The target is a heme-binding HmuY-like protein from Dyadobacter.

Target sequence: MISQSIILNLLGLSLLGAPLPSDNPQNVAAEEKLIRDLDARQGSFTYFDLDKGEIVADSSENHWDIAFSKTRIVLNGGIHGSGSVQGQVLPTSFEALRQVPTDGFKSDTDTSAAIPYGSGNGWYTYDMRFHAIVALPDRSIIVKTTEGRYVKIQIKSYYKGAPEDIPSEESSFYTFRYSSADAEGHF

Starting nanobody, numbered sequentially like the target: QVQLVESGGGLVQAGGSLRLSCAASGSISGLLSVGWYRQAPGKQRELVAVIYSTGVITYADSVEGRSTISSDNAKNTVYLQLSSLKPEDTAVYYCNAYRLTRRGRLRLYNYWGQGTQVTVSS

Predicted complex (target, then binder):
Amino acid sequence: MISQSIILNLLGLSLLGAPLPSDNPQNVAAEEKLIRDLDARQGSFTYFDLDKGEIVADSSENHWDIAFSKTRIVLNGGIHGSGSVQGQVLPTSFEALRQVPTDGFKSDTDTSAAIPYGSGNGWYTYDMRFHAIVALPDRSIIVKTTEGRYVKIQIKSYYKGAPEDIPSEESSFYTFRYSSADAEGHF
Amino acid sequence: QVQLVESGGGLVQAGGSLRLSCAASGSISGLLSVGWYRQAPGKQRELVAVIYSTGVITYADSVEGRSTISSDNAKNTVYLQLSSLKPEDTAVYYCNAYRLTRRGRLRLYNYWGQGTQVTVSS
């Protein structure tokens, strides 16, 4: 059985002979971003701005949204930052998540994580037979960023180079994709 | 390769109980995970409960304390016991499994059953 992968095409290029999406702004599909090999090996967090699509070196700046340290993912809110970022994990694939949920968003607290930690609880499971951190393709992270945009995220790999054969020697490297909802909350 | 067949759905009064069964066409002891999801009309699919090969069990908040997932490896069957049912539990319940194999490469396979309807009347 082949692993399911669905690539959302953004505006700009279609197959020959297929109509392009309308140039009416209200029908523009959300642009998908792909981040490769974000280094999360340090004991400290690697901070990322989902609106700008870049690593944030100084976490005291209030514009990072999400941060990574080994298998842990935290948000810029609650106990981890002064932003108001909230999030959740949905048992829905990236492609099937078509609308921002109406509830379930939460901040990180000392007793509760917006992105649950541990095997099976959030975005991954640990397979003891193969000693692998396996990203779950039917789990999507969704966050409300510091700029108030809703972003859906799929973690595609925890290994450098996003190899098809895992585990590999270089773990704690995140490859993930994300896209933003429109003003009406549609992805 | 793995086929999943759900059974045990039906109409039940609020406060009642049901046990759903998911029969697999092959051994469940080799699967990465087996679990239950549900989808009500007009809603997104949501997790109900899942058992991972590590022994970890995850329940959705909406059913925590009212559901129990278990497996019978001899029968290749996973059960979901639902109790204290509410009208908002009305949905199609799907069995889902992941299988992780190595055939030159590590490959993750995902299998879904066709679903079984649960309807909770008030």

All structures and binding outcomes here are computer predictions rather than measurements.

The first candidate combines G30S in CDR1 with V50W and Y52S in CDR2, and is predicted to boost affinity. Y52 lay against target G120, T125 and L136 and hydrogen-bonded to R139, whereas serine makes no lasting contact. Meanwhile W50 covers target S119, G120 and T125, where valine only brushed R139. The smaller serine plausibly makes room for the broad indole ring. Position 30 loses its backbone hydrogen bond to target R129, and the binder shifts. No mutation can be credited alone, and all three enter the parent sequence.

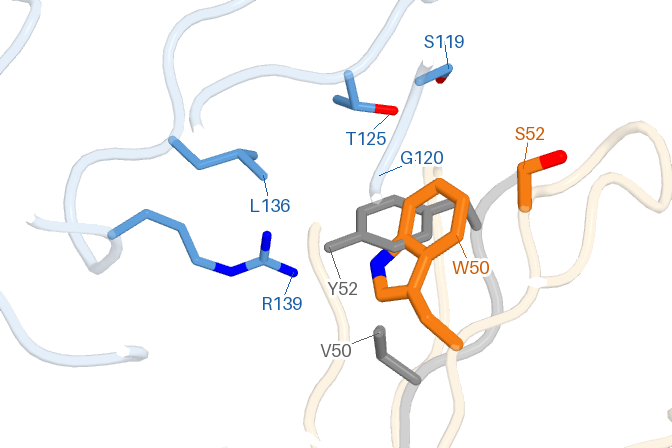
Y52S and V50W near target S119, G120, T125, L136 and R139, with old side chains gray, new ones orange and target residues blue. Dashes in these pictures mark polar contacts in a single prediction; only those that persist from model to model count as bonds in the text.

With Y98W in CDR3, predicted binding stays about level with the parent sequence. Tyrosine rested on target L136, while tryptophan rests on P137 and hydrogen-bonds to D138. The binder shifts, losing a salt bridge from its K43 to target D103, so gains and losses may cancel. Y98 stays.

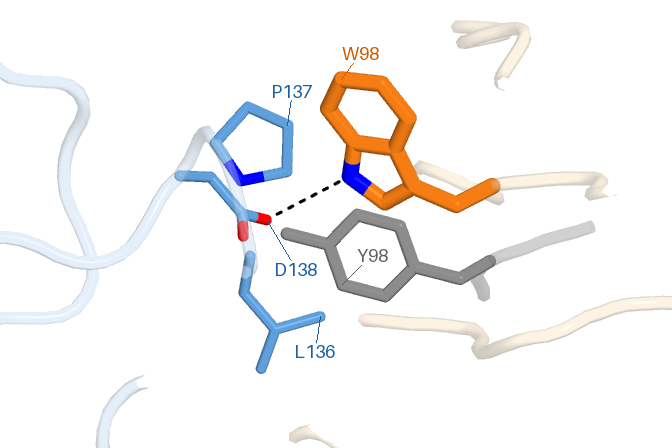
Y98W beside target L136, P137 and D138.

For Y109S with N110G, both in CDR3, the computed change in binding is a large decrease. Y109 had no stable target contact, and N110 hydrogen-bonded to target D138. The candidate cannot be placed reliably, so its contacts are unknown. Removing a ring and adding a flexible glycine may loosen the loop, and neither is kept.

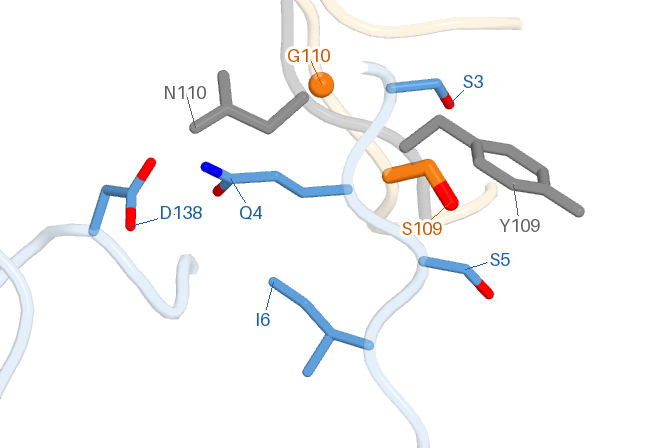
N110G and Y109S overlaid on the parent's pose, with target S3, Q4, S5, I6 and D138.

The CDR3 mutations G104R and N110D are predicted to raise affinity. Glycine grazed target D165 and asparagine bonded to D138, yet neither replacement holds a contact, so the benefit has no direct explanation. The binder settles differently: L32 meets target V134, framework L47 meets P91, and framework Y37 switches its hydrogen bond from R139 to D138. Evidently the N110 bond is dispensable here. Both mutations join the parent sequence.

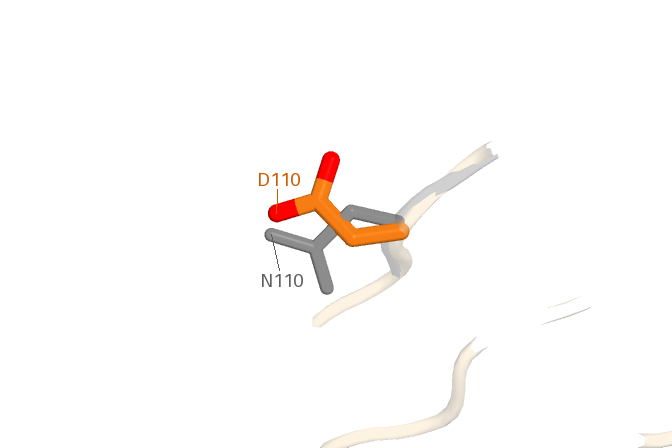
N110D with the old binder overlaid on the new pose and no target residue near enough to draw.

With V56T and T58E in CDR2, modelled binding deteriorates sharply. V56 sat against target G120, and T58 hydrogen-bonded to R139. Glutamate might seem a natural partner for that arginine, but no dependable pose emerges. Its extra length, or threonine's hydroxyl at a nonpolar contact, could be responsible. The parent sequence stands.

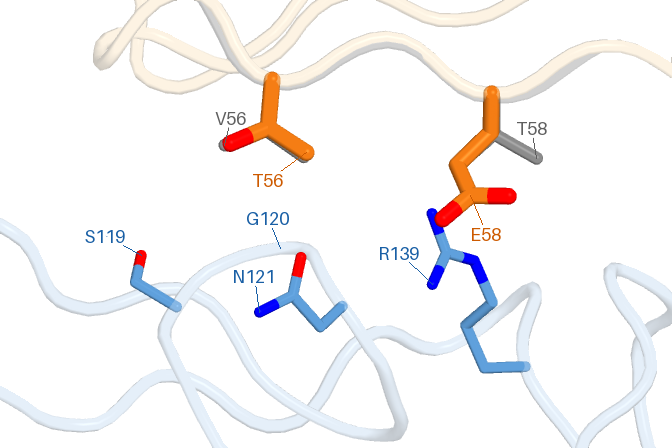
T58E and V56T overlaid on the parent's pose, near target S119, G120, N121 and R139.

For the CDR3 pair L100F and R105L, the prediction is a steep fall in binding. L100 nestled among target D127, F130 and V134, its backbone bonded to R129, while R105 lay against D165. The new pose is uncertain. Phenylalanine may crowd the leucine's site, and leucine at 105 removes a positive charge beside acidic target residues. Both are discarded.

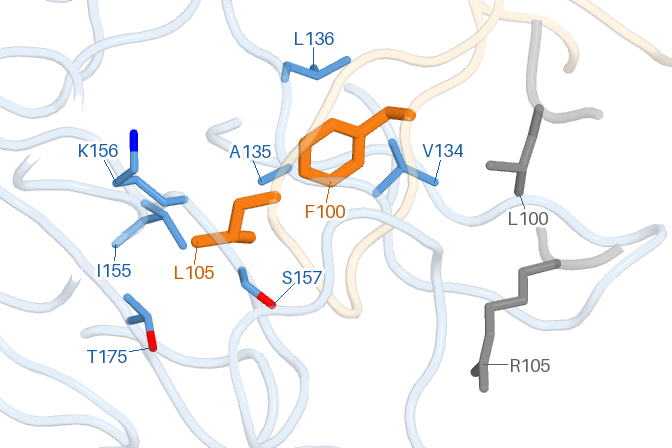
L100F and R105L overlaid on the parent's pose, with target residues including V134, A135 and L136.

Together, L100F, R102A and R105M in CDR3 are expected to compromise affinity severely. Besides altering the same two sites, this candidate trims R102, which leaned on target F130. Methionine offers arginine's flexibility without its charge, and again no reliable pose appears. The causes cannot be separated, and the candidate is dropped.

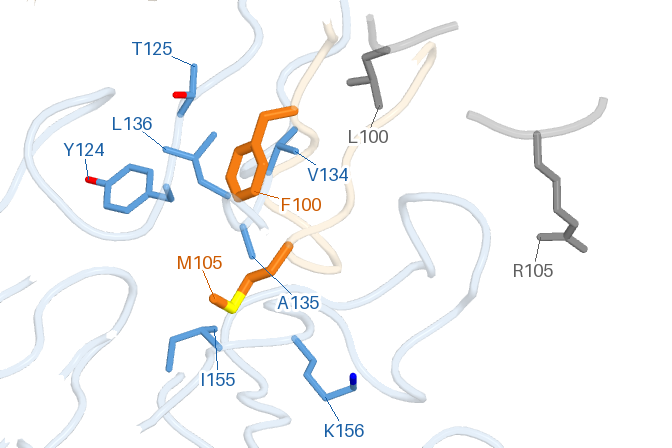
L100F and R105M overlaid on the parent's pose, with target residues including T125, V134 and L136.

With L106M in CDR3, predicted binding is far weaker than in the parent sequence. Leucine fitted against target F130 and I166, with a hydrogen bond between its backbone and that of I166. Methionine is also hydrophobic, but yields no trustworthy pose. This suggests that the site needs leucine's branched shape, so L106 remains.

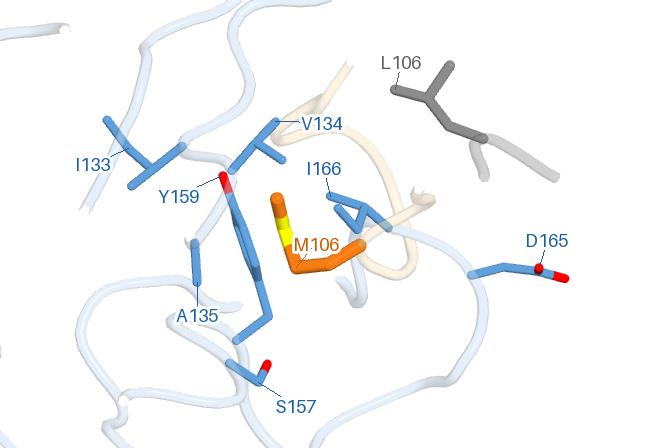
L106M overlaid on the parent's pose, with target residues including V134, D165 and I166.

For V56S in CDR2 with R105A in CDR3, computed binding drops heavily. The smaller side chains offer less surface to target G120 and D165, respectively, and the arginine's charge disappears. Either loss could matter, but the binder's placement is too uncertain to tell. Neither is adopted.

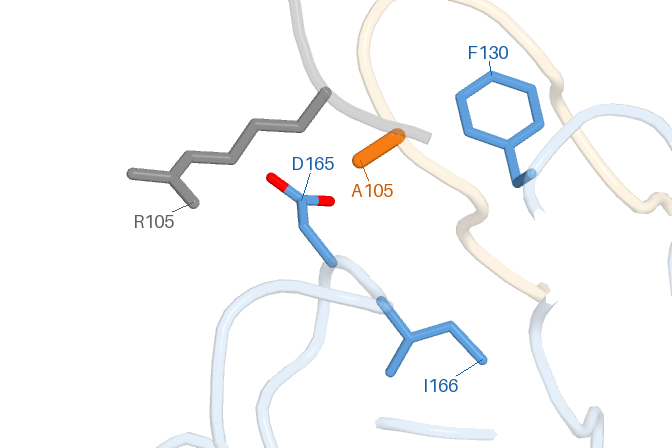
R105A near target F130, D165 and I166.

The CDR2 mutation T54N is predicted to strengthen binding. Threonine only skimmed target M128, whereas asparagine lies against S119 and hydrogen-bonds to its backbone. The longer amide side chain seems well suited to reaching this target loop. Binder V56 also gains contact with target N121, and Y98 bonds to D138, although R107 loses a salt bridge to D165. N54 enters the parent sequence.

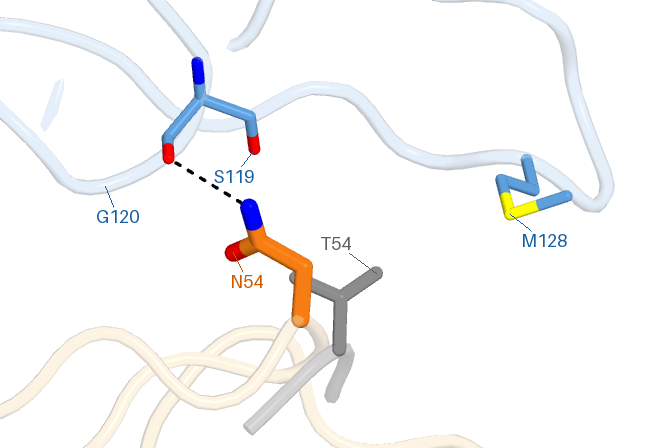
T54N with target S119, G120 and M128.

With W50V and S52F in CDR2 and R107Y in CDR3, predicted binding declines. W50 spanned target G120, T125, L136 and R139, while valine scarcely reaches R139. F52 covers much of that patch, which serine only skirted, but the binder shifts and N54 no longer rests against target S119. Y107 loses arginine's faint contact with target E164. The ring may be better placed at 50, though three changes blur the comparison. None is retained.

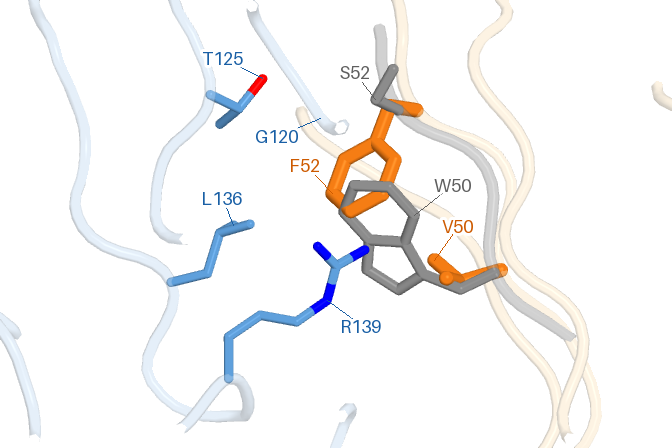
W50V and S52F beside target G120, T125, L136 and R139.

For R105Y in CDR3, the modelled effect is a large loss of binding. Arginine formed a salt bridge with target E164 and lay along D165. Tyrosine touches D165 and I166 in a different pose, but cannot replace the charge pairing. This single mutation suggests that lost charge also contributed to the earlier outcomes at 105. R105 stays.

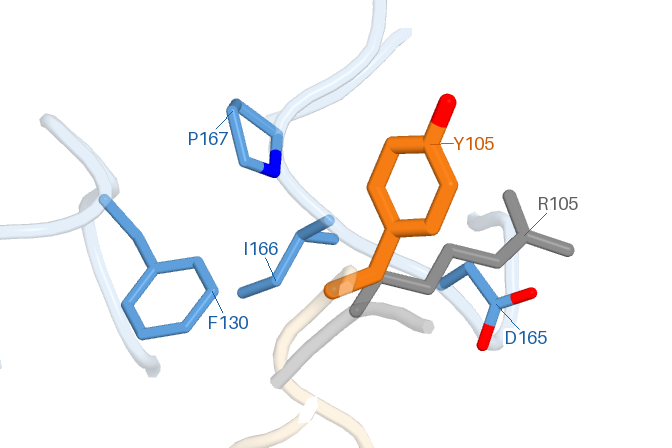
R105Y near target F130, D165, I166 and P167, with the old binder overlaid on the new pose.

The R107Y mutation alone is predicted to cut affinity greatly. Arginine only grazed target E164, and tyrosine finds no stable partner, so local contacts explain little. The binder shifts, pulling N54 from target S119 and V56 from N121. The positive charge may help orient CDR3 toward the acidic loop, and R107 is kept.

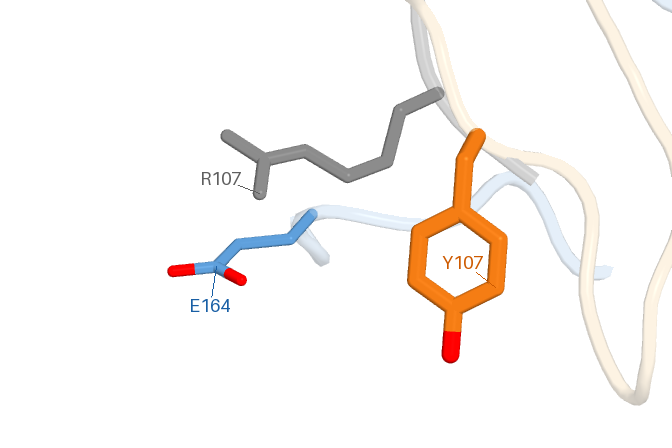
R107Y near target E164.

With S52F and R107Y together, expected binding falls far below that of the parent sequence. F52 reaches target G120 and L136, but W50 loses G120 and T125, suggesting that the rings compete. Y107, like arginine, only brushes target E164. The earlier candidate that also carried W50V suffered less, consistent with crowding. The pair is set aside.

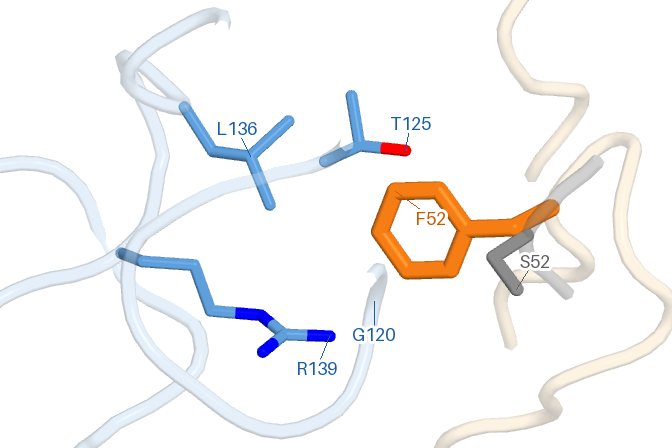
S52F beside target G120, T125, L136 and R139.

For S52F and R107Y joined by Y98R in CDR3, the computed decrease is large. Y98 lay against target P137 and D138 and hydrogen-bonded to the latter. Arginine could in principle pair with that aspartate, but no credible pose results. Since the other two mutations already fare poorly, the arginine's own effect is unclear. The parent sequence is unchanged.

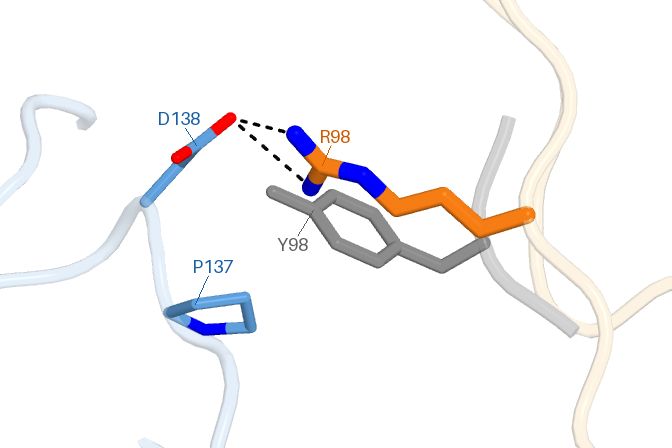
Y98R beside target P137 and D138.

The S52F mutation alone is predicted to weaken binding. Phenylalanine contacts target G120, T125, L136 and R139, far more than serine did. However, W50 again loses G120 and T125, and N54 no longer lies against target S119. The added ring apparently displaces useful neighbors, so S52 stays.

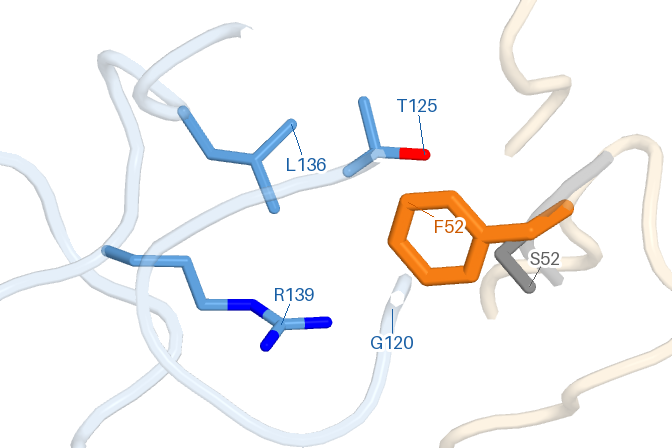
S52F with target G120, T125, L136 and R139.

The best design carries G30S, V50W, Y52S, T54N, G104R and N110D. It is predicted to bind far better than the starting nanobody, with moderate confidence in its interface.

Final sequence: QVQLVESGGGLVQAGGSLRLSCAASGSISSLLSVGWYRQAPGKQRELVAWISSNGVITYADSVEGRSTISSDNAKNTVYLQLSSLKPEDTAVYYCNAYRLTRRRRLRLYDYWGQGTQVTVSS

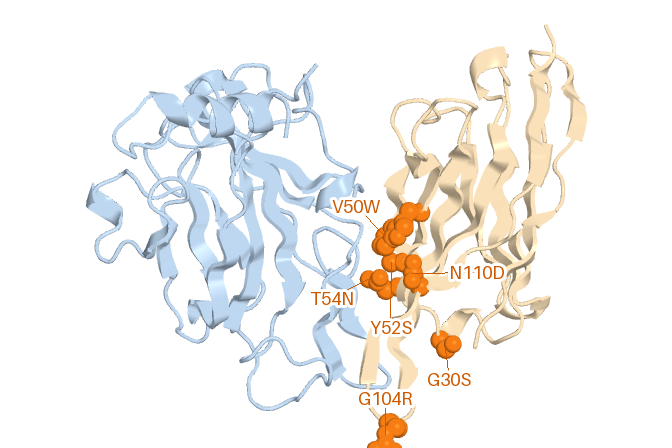
The final complex, with the target pale blue, the binder pale orange and side chains changed from the start as orange spheres.

Against this target, the predictions favor one large aromatic over its G120, T125, L136 and R139 patch, supplied by binder W50 with a small residue at 52. Nearby, they favor asparagine at 54 bonding to the target's S119 backbone, supported by V56. Binder Y37 and Y98 provide hydrogen bonds to target D138, and tryptophan at 98 does about as well. Binder leucines 32, 100, 106 and 108 cover the surface around target F130, V134 and P137, though only L106 is tested alone. Arginines at 105 and 107 are favored near the acidic E164 and D165. The changes to avoid are a second ring beside W50, loss of either arginine, and even a conservative swap to methionine at 106.